Researcher: The target is a TIGR02444 family protein from Congregibacter: MDAGEQTNNREEDTPRADLWRFAVGVYGNPGVAEACLSAQQRWGIDVNLLLYACWCVRRGGCLTPDDLRRAEERCRSWREGVVLPLRGQREQWRDASECRADYEAIKDLELQAERRQLEFLADLFAQDHGSDPVIRSAAQAPAGHLDEQLKELAKHYCLEEDAFADFSAAVLKA

The starting minibinder is: MDEEWEELEEEVKEAKEMMKGKDDELVEILARFFSFAYSSYKDLKSKGGDDLDELLIIFKNVTKAIKEEFKELK

Backbone model:
């Protein structure tokens, strides 16, 4: 048996794993989940695109207006065809019964579909910026660079430029 | 009725086989989705629910979207 003594590709070092850890970490910061829900309800934005834009800055990149358009288009079929239908069913069953085990099962499935969307974005980033390891400097995008990226995202959604200002502190893990 | 469910089940089996070993995360998503769909279908059917047709349409569309995403991964 040659059981892969040198399997070698560490999943935790991949852009997919790094983006997921980033998203979970940011969402764990106080007030972020509520702010994201509010932004979705108020403006119809895709929180995964927001998290992706923040993550790209952390990795030392930035998303141009064209990059944001391509990222949104890459995710449109999956979001519209899988994520949003699962969310709609979860919301319908929540209203029908508080004790229904099906609500928890579809909630977990929706989360898995959202994770998959983030993986599409991580793959897109790696295509555009090479397959560099995750350890390419997690340094130190200055706060001003994140603010500029979030202003660009606000423009993408035709919102006031400070629409996402509250997320800047949460992302910096200050 | 049961024929439409059987068509969905067969499509899910074929999709899982197509993706197995190539994108096991999509296989897991599809498998978990189908398990959820089966449980929901049985529950609504046993209660005489009128939403069965709408539910089947949603399940077929999600299955199709997963298959299309796999095909576009190239």
């Amino acid at each position: 048996m040659d059981a892969g003594e040198q399997t070698n590709n560490r999943e935790e070092d991949t852009p997919r794993a790094d983006l997921w850890r980033f998203a979970v970490g940011v969402y764990g910061n106080p007030g972020v989940a509520e702010a994201c829900l509010s932004a979705q309800q108020r403006w119809g934005i895709d929180v995964n695109l927001l998290l992706y834009a923040c993550w790209c800055v952390r990795r030392g990149g930035c998303l141009t207006p064209d990059d944001l358009r391509r990222a949104e288009e890459r995710c449109r079929s999956w979001r519209e065809g899988v994520v949003l239908p699962l969310r709609g069913q979860r919301e319908q069953w929540r209203d029908a019964s508080e004790c229904r085990a099906d609500y928890e099962a579809i909630k977990d499935l929706e989360l898995q579909a959202e994770r998959r969307q983030l993986e599409f974005l991580a793959d897109l980033f790696a295509q555009d910026h090479g397959s560099d390891p995750v350890i390419r400097s997690a340094a130190q995008a200055p706060a001003g660079h994140l603010d500029e990226q979030l202003k660009e995202l606000a423009k993408h959604y035709c919102l006031e430029e400070d629409a996402f200002a509250d997320f800047s502190a949460a992302v910096l893990k200050a | 009725m049961d024929e439409e469910w059987e068509e969905l089940e067969e499509e899910v089996k074929e999709a899982k086989e197509m993706m197995k070993g190539k994108d096991d995360e999509l296989v897991e998503i599809l498998a978990r989705f189908f398990s959820f769909a089966y449980s929901s279908y049985k529950d609504l059917k046993s209660k005489g629910g009128d939403d069965l047709d709408e539910l089947l349409i949603i399940f077929k569309n999600v299955t199709k979207a997963i298959k299309e995403e796999f095909k576009e991964l190239k």

Where do they meet?

Modeller: Binder helices 2 and 3 lie across a helical face of the target, with the hydrophobic W78, L86, W93, I106 and L109 flanked by charged residues such as D102 and R116. Residues I mention from 74 upward are the target's, and lower numbers are the binder's. Every structure and binding effect here is computed, not measured.

Researcher: What would you expect from F33Y?

Modeller: Stronger binding, probably, so this design becomes the incumbent. On helix 2, F33 rests against L86 and L109. Tyrosine keeps those contacts and adds a hydrogen bond to Q89, which plausibly helps. Elsewhere, E28 bonds to Q112, S39 bonds to D102 and E69 pairs with R116, while V62 leaves V82.

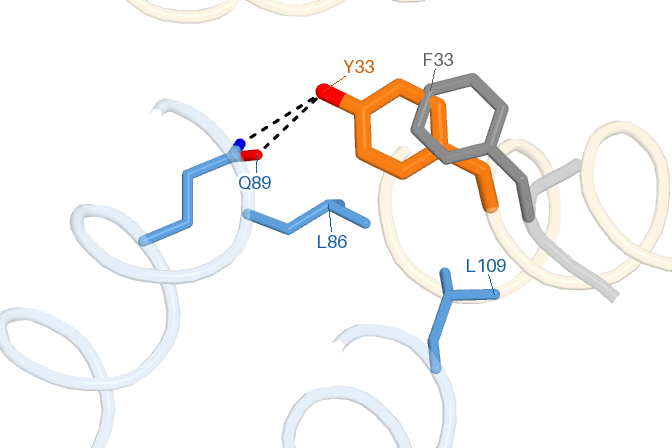
F33Y beside target L86, Q89 and L109, with the old side chain gray, the new one orange and target residues blue. These views use one predicted model apiece and draw its polar contacts as dashes; a bond that most other predictions lack is treated as absent in the text.

Researcher: Would E69R be worth keeping?

Modeller: No, predicted binding declines sharply. On helix 3, E69 lies against W78 and F120 and forms a salt bridge with R116. With arginine there, the binder cannot be placed reliably. Replacing an attraction to R116 with a repulsion is the likely cause.

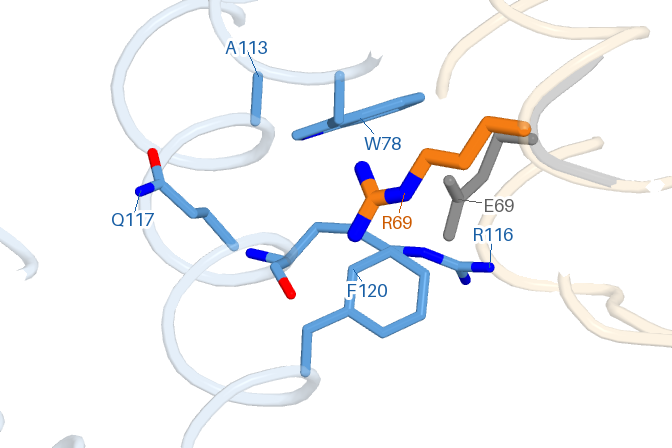
E69R laid onto the earlier design's pose, with target W78, R116 and F120.

Researcher: Do F36L and F59L together gain affinity?

Modeller: No, they reduce predicted affinity. On helix 2, F36 touches Q89, W93 and I106, whereas leucine gives up Q89 and adds D102 and A105. On helix 3, F59 grazes Q89 and its replacement makes no lasting contact. Y33 reaches I106, but the Y33–Q89 and S39–D102 hydrogen bonds go. Those losses may matter, though neither swap can be blamed individually.

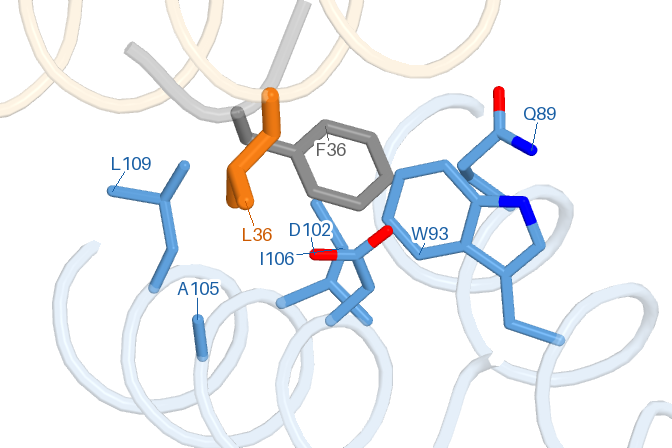
F36L with target Q89, W93, D102, A105 and I106.

Researcher: Predict the consequence of E25R for target engagement.

Modeller: Probably much weaker engagement. E25, early in helix 2, pairs with R116 despite sitting near the negative E119. Arginine instead pairs with E119 and bonds to Q112, but lies beside the positive R115 and R116. Both E28 and R32 lose their hydrogen bonds to Q112. This patch seems to prefer an acid.

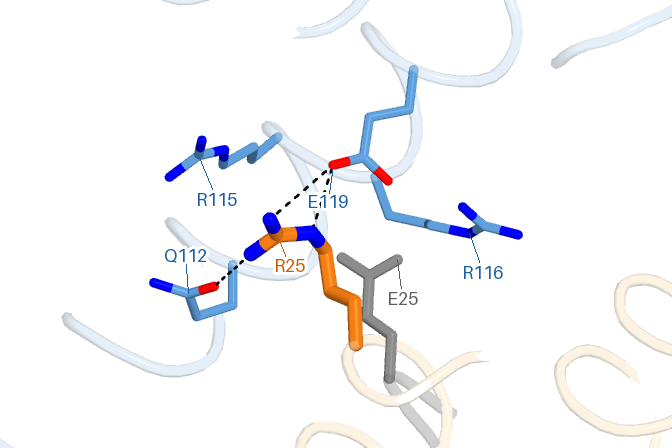
E25R with target Q112, R115, R116 and E119.

Researcher: Would you anticipate F36I binding less well than the incumbent?

Modeller: No, I would anticipate better binding, and it joins F33Y in the incumbent. Isoleucine gives up phenylalanine's contact with Q89, keeps W93 and I106, and adds A105 and L109. Y33 also reaches I106. The branched shape may suit this hydrophobic patch. Leucine misses L109, but it comes with F59L, so that comparison is imperfect.

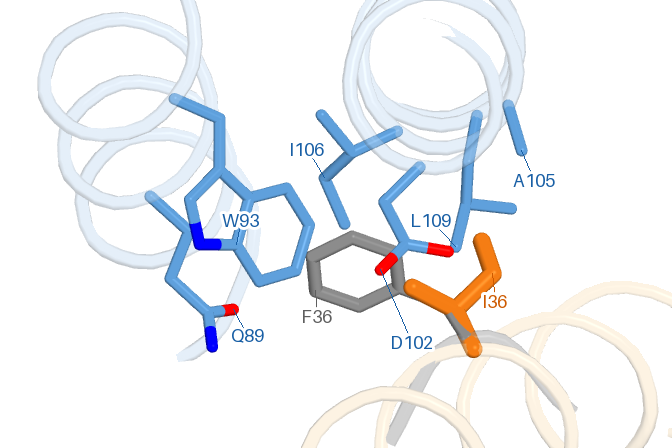
F36I with target Q89, W93, A105, I106 and L109.

Researcher: What would you expect from D23I?

Modeller: Much weaker binding, likely. D23, in the loop before helix 2, forms a salt bridge with R116. Isoleucine has no charge to offer, and no dependable binding arrangement emerges. The bridge probably matters, although the swap could also disturb the loop.

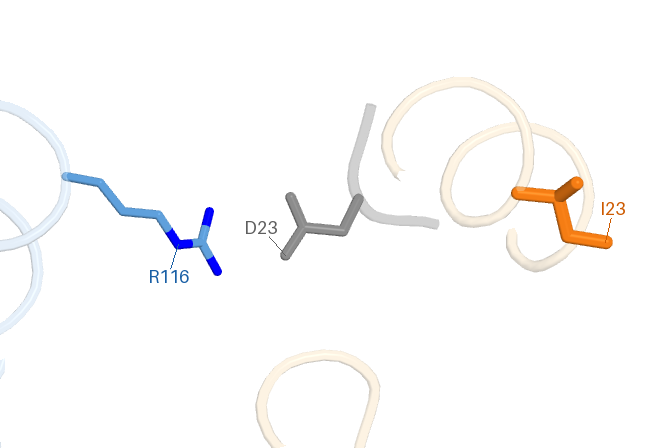
D23I laid onto the earlier design's pose, with target R116.

Researcher: If Y33R were adopted, would it be worth keeping?

Modeller: No, modelled binding falls steeply. Y33 nestles among L86, I106 and L109 and bonds to Q89. Arginine touches only L109 and Q112, and the binder docks differently. A flexible, charged side chain seems a poor substitute for a ring on this largely nonpolar surface.

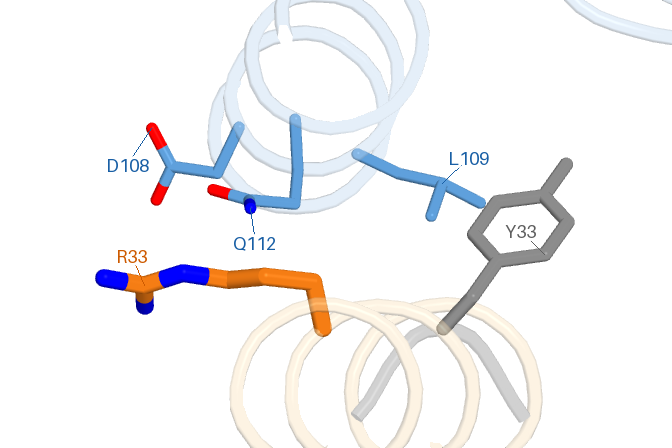
Y33R with the old binder laid onto the new pose, showing target D108, L109 and Q112.

Researcher: Is E28L a gain-of-affinity swap?

Modeller: No, predicted affinity is about unchanged, so the incumbent stays. On helix 2, E28 hydrogen-bonds to Q112, which leucine only brushes. That bond appears dispensable, perhaps because water competes for it.

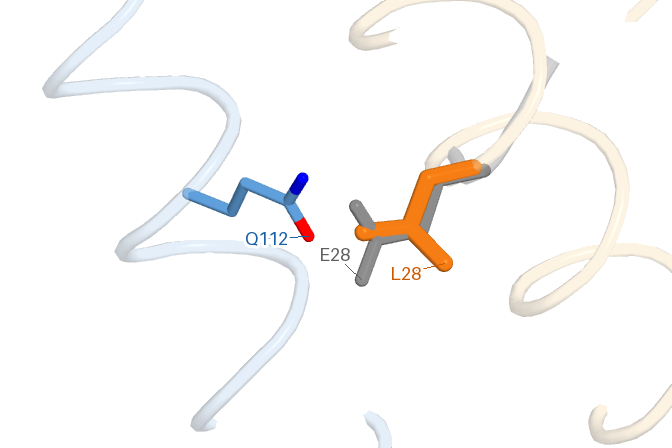
E28L beside target Q112.

Researcher: Predict the consequence of I29Y with E69K.

Modeller: Probably far weaker engagement. On helix 2, I29 contacts W78, L109 and Q112. Tyrosine keeps these, adds V82 and A113, and bonds to the L109 backbone. K69 stays against W78 and F120 and bonds to the R74 backbone, but forfeits the incumbent's salt bridges to R74 and R116. Given E69R, I suspect the charge reversal, though the tyrosine's own effect is unknown.

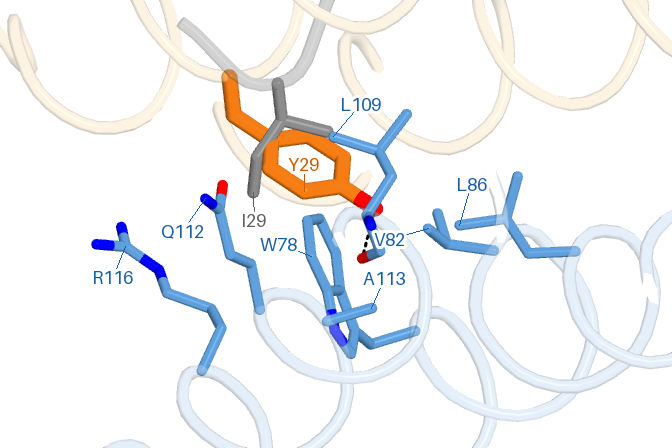
I29Y with target W78, V82, L109, Q112 and A113.

Researcher: Would you anticipate a design with E25R and A65G binding less well?

Modeller: Yes, much weaker binding is anticipated. R25 again trades the R116 bridge for E119, near R115, and R32 loses Q112 and L109. On helix 3, A65 sits against G81, while glycine merely skims W78 and V82. Glycine can loosen a helix, but E25R already fares badly alone, so the cost of A65G is unclear.

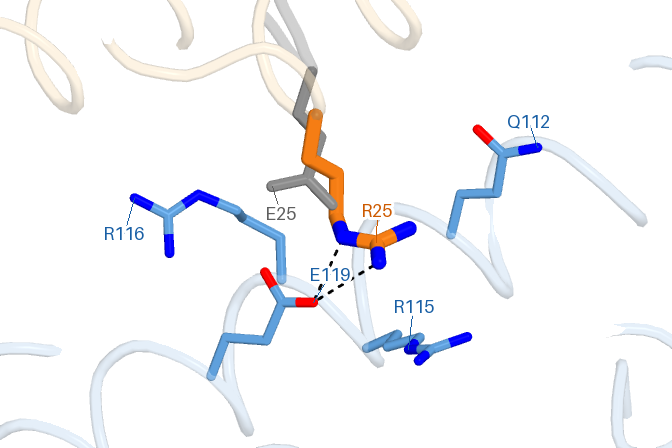
E25R with target Q112, R115, R116 and E119.

Researcher: What would you expect from R32V with E69Y?

Modeller: Far weaker binding, likely. On helix 2, R32 pairs with D108, leans on L109 and bonds to Q112, while E69 bridges to R74 and R116. Neither replacement can form salt bridges, and the modelled complex has no trustworthy arrangement. This design cannot separate their effects.

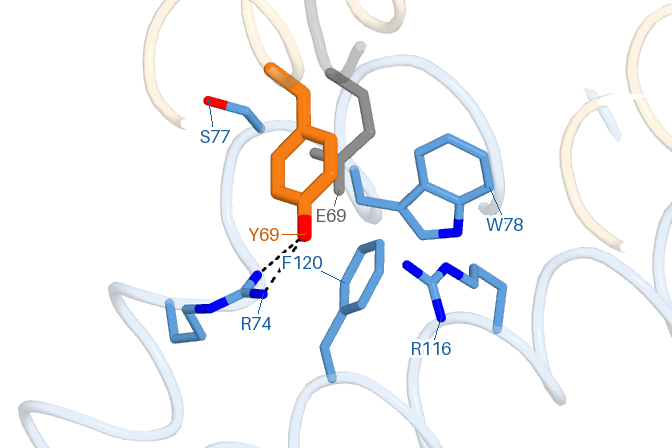
E69Y with target R74, W78, R116 and F120.

Researcher: Would E69Y alone be worth keeping?

Modeller: No, predicted binding drops heavily again. Tyrosine retains F120 but loses W78 and the salt bridges. I29 also slips off W78, and R32 loses its bond to Q112. Since arginine and tyrosine each fare badly here, the negative charge looks important.

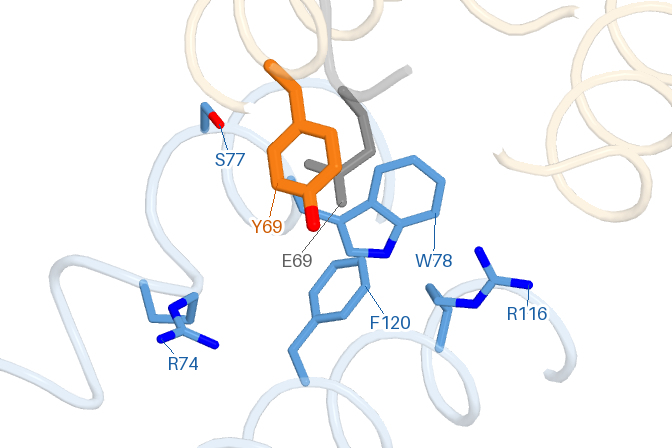
E69Y as a single swap, with target R74, W78, R116 and F120.

Researcher: Does combining D23E and L26R gain affinity?

Modeller: No, it greatly reduces computed affinity. D23 pairs with R116, and L26, on helix 2, lies against W78 and R116. The variant has no convincing docked position. D23E preserves the charge, whereas L26R puts a positive group by R116, making it the likelier culprit, but the longer acid could also fit poorly.

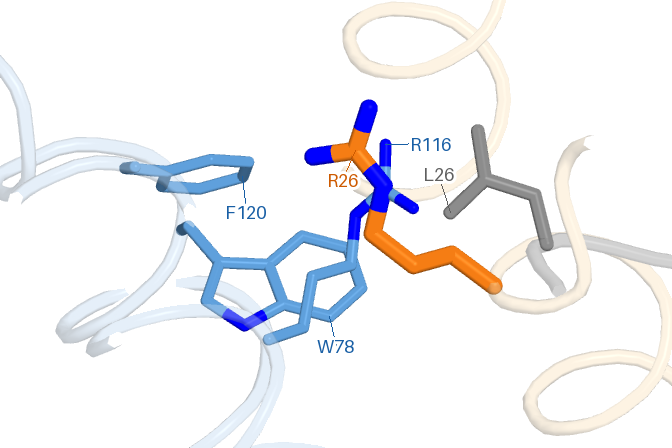
L26R laid onto the earlier design's pose, with target W78, R116 and F120.

Researcher: Predict the consequence of D43R with E72R.

Modeller: Probably stronger engagement, and both enter the incumbent. D43, late in helix 2, has no persistent target contact, while arginine reaches E98 and C99 and forms a salt bridge with D102. On helix 3, E72 just brushes S77, whereas arginine hydrogen-bonds to it. Y33 loses some packing against Q89 and I106. A positive charge plausibly suits the acidic patch, but either swap could supply the gain.

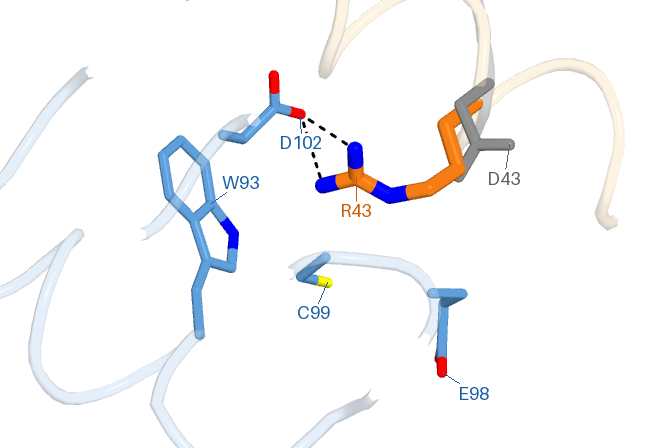
D43R with target E98, C99 and D102.

Researcher: Would you anticipate D51M binding less well than the incumbent?

Modeller: No, comparable binding is anticipated, and the swap is not carried forward. D51, in the loop between helices 2 and 3, makes no consistent target contact. Methionine only grazes Q92, apparently too lightly to matter.

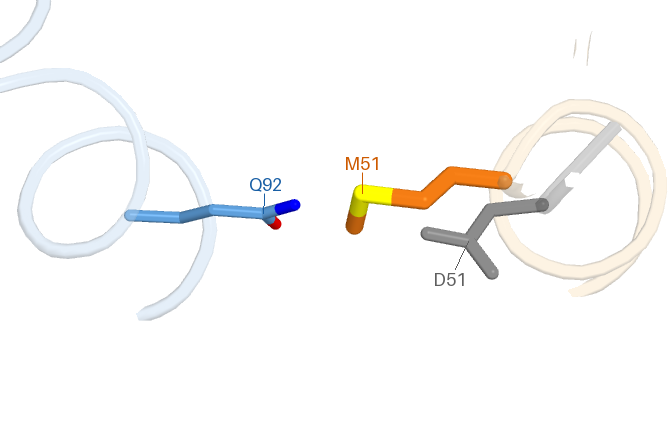
D51M beside target Q92.

Researcher: Which design is best overall?

Modeller: The one carrying F33Y, F36I, D43R and E72R, which has a confidently modelled interface and is predicted to bind far better than the start: MDEEWEELEEEVKEAKEMMKGKDDELVEILARYFSIAYSSYKRLKSKGGDDLDELLIIFKNVTKAIKEEFKRLK

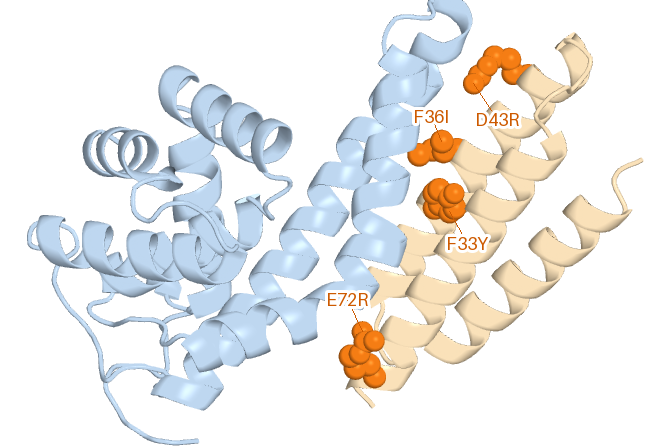
The whole final complex, with the target pale blue, the binder pale orange and side chains that differ from the start as orange spheres.

Researcher: What does this target want from a binder?

Modeller: The predictions favor a hydrophobic center with matched charges at either end. In the center, they prefer tyrosine at 33, covering L86 and L109 while bonding to Q89, and isoleucine at 36 against W93, A105, I106 and L109. L26, I29 and I66 cover W78, and R32 pairs with D108, though none of these is varied alone.

Around R116, the predictions favor acids at 23, 25 and 69. At the opposite end, R43 and K47 meet D102 and E98, with R43 supported only alongside R72, which bonds to S77. Positions 28 and 51 appear more tolerant. Avoid removing the acids around R116, placing positive charge beside it, or replacing the ring at 33 with arginine.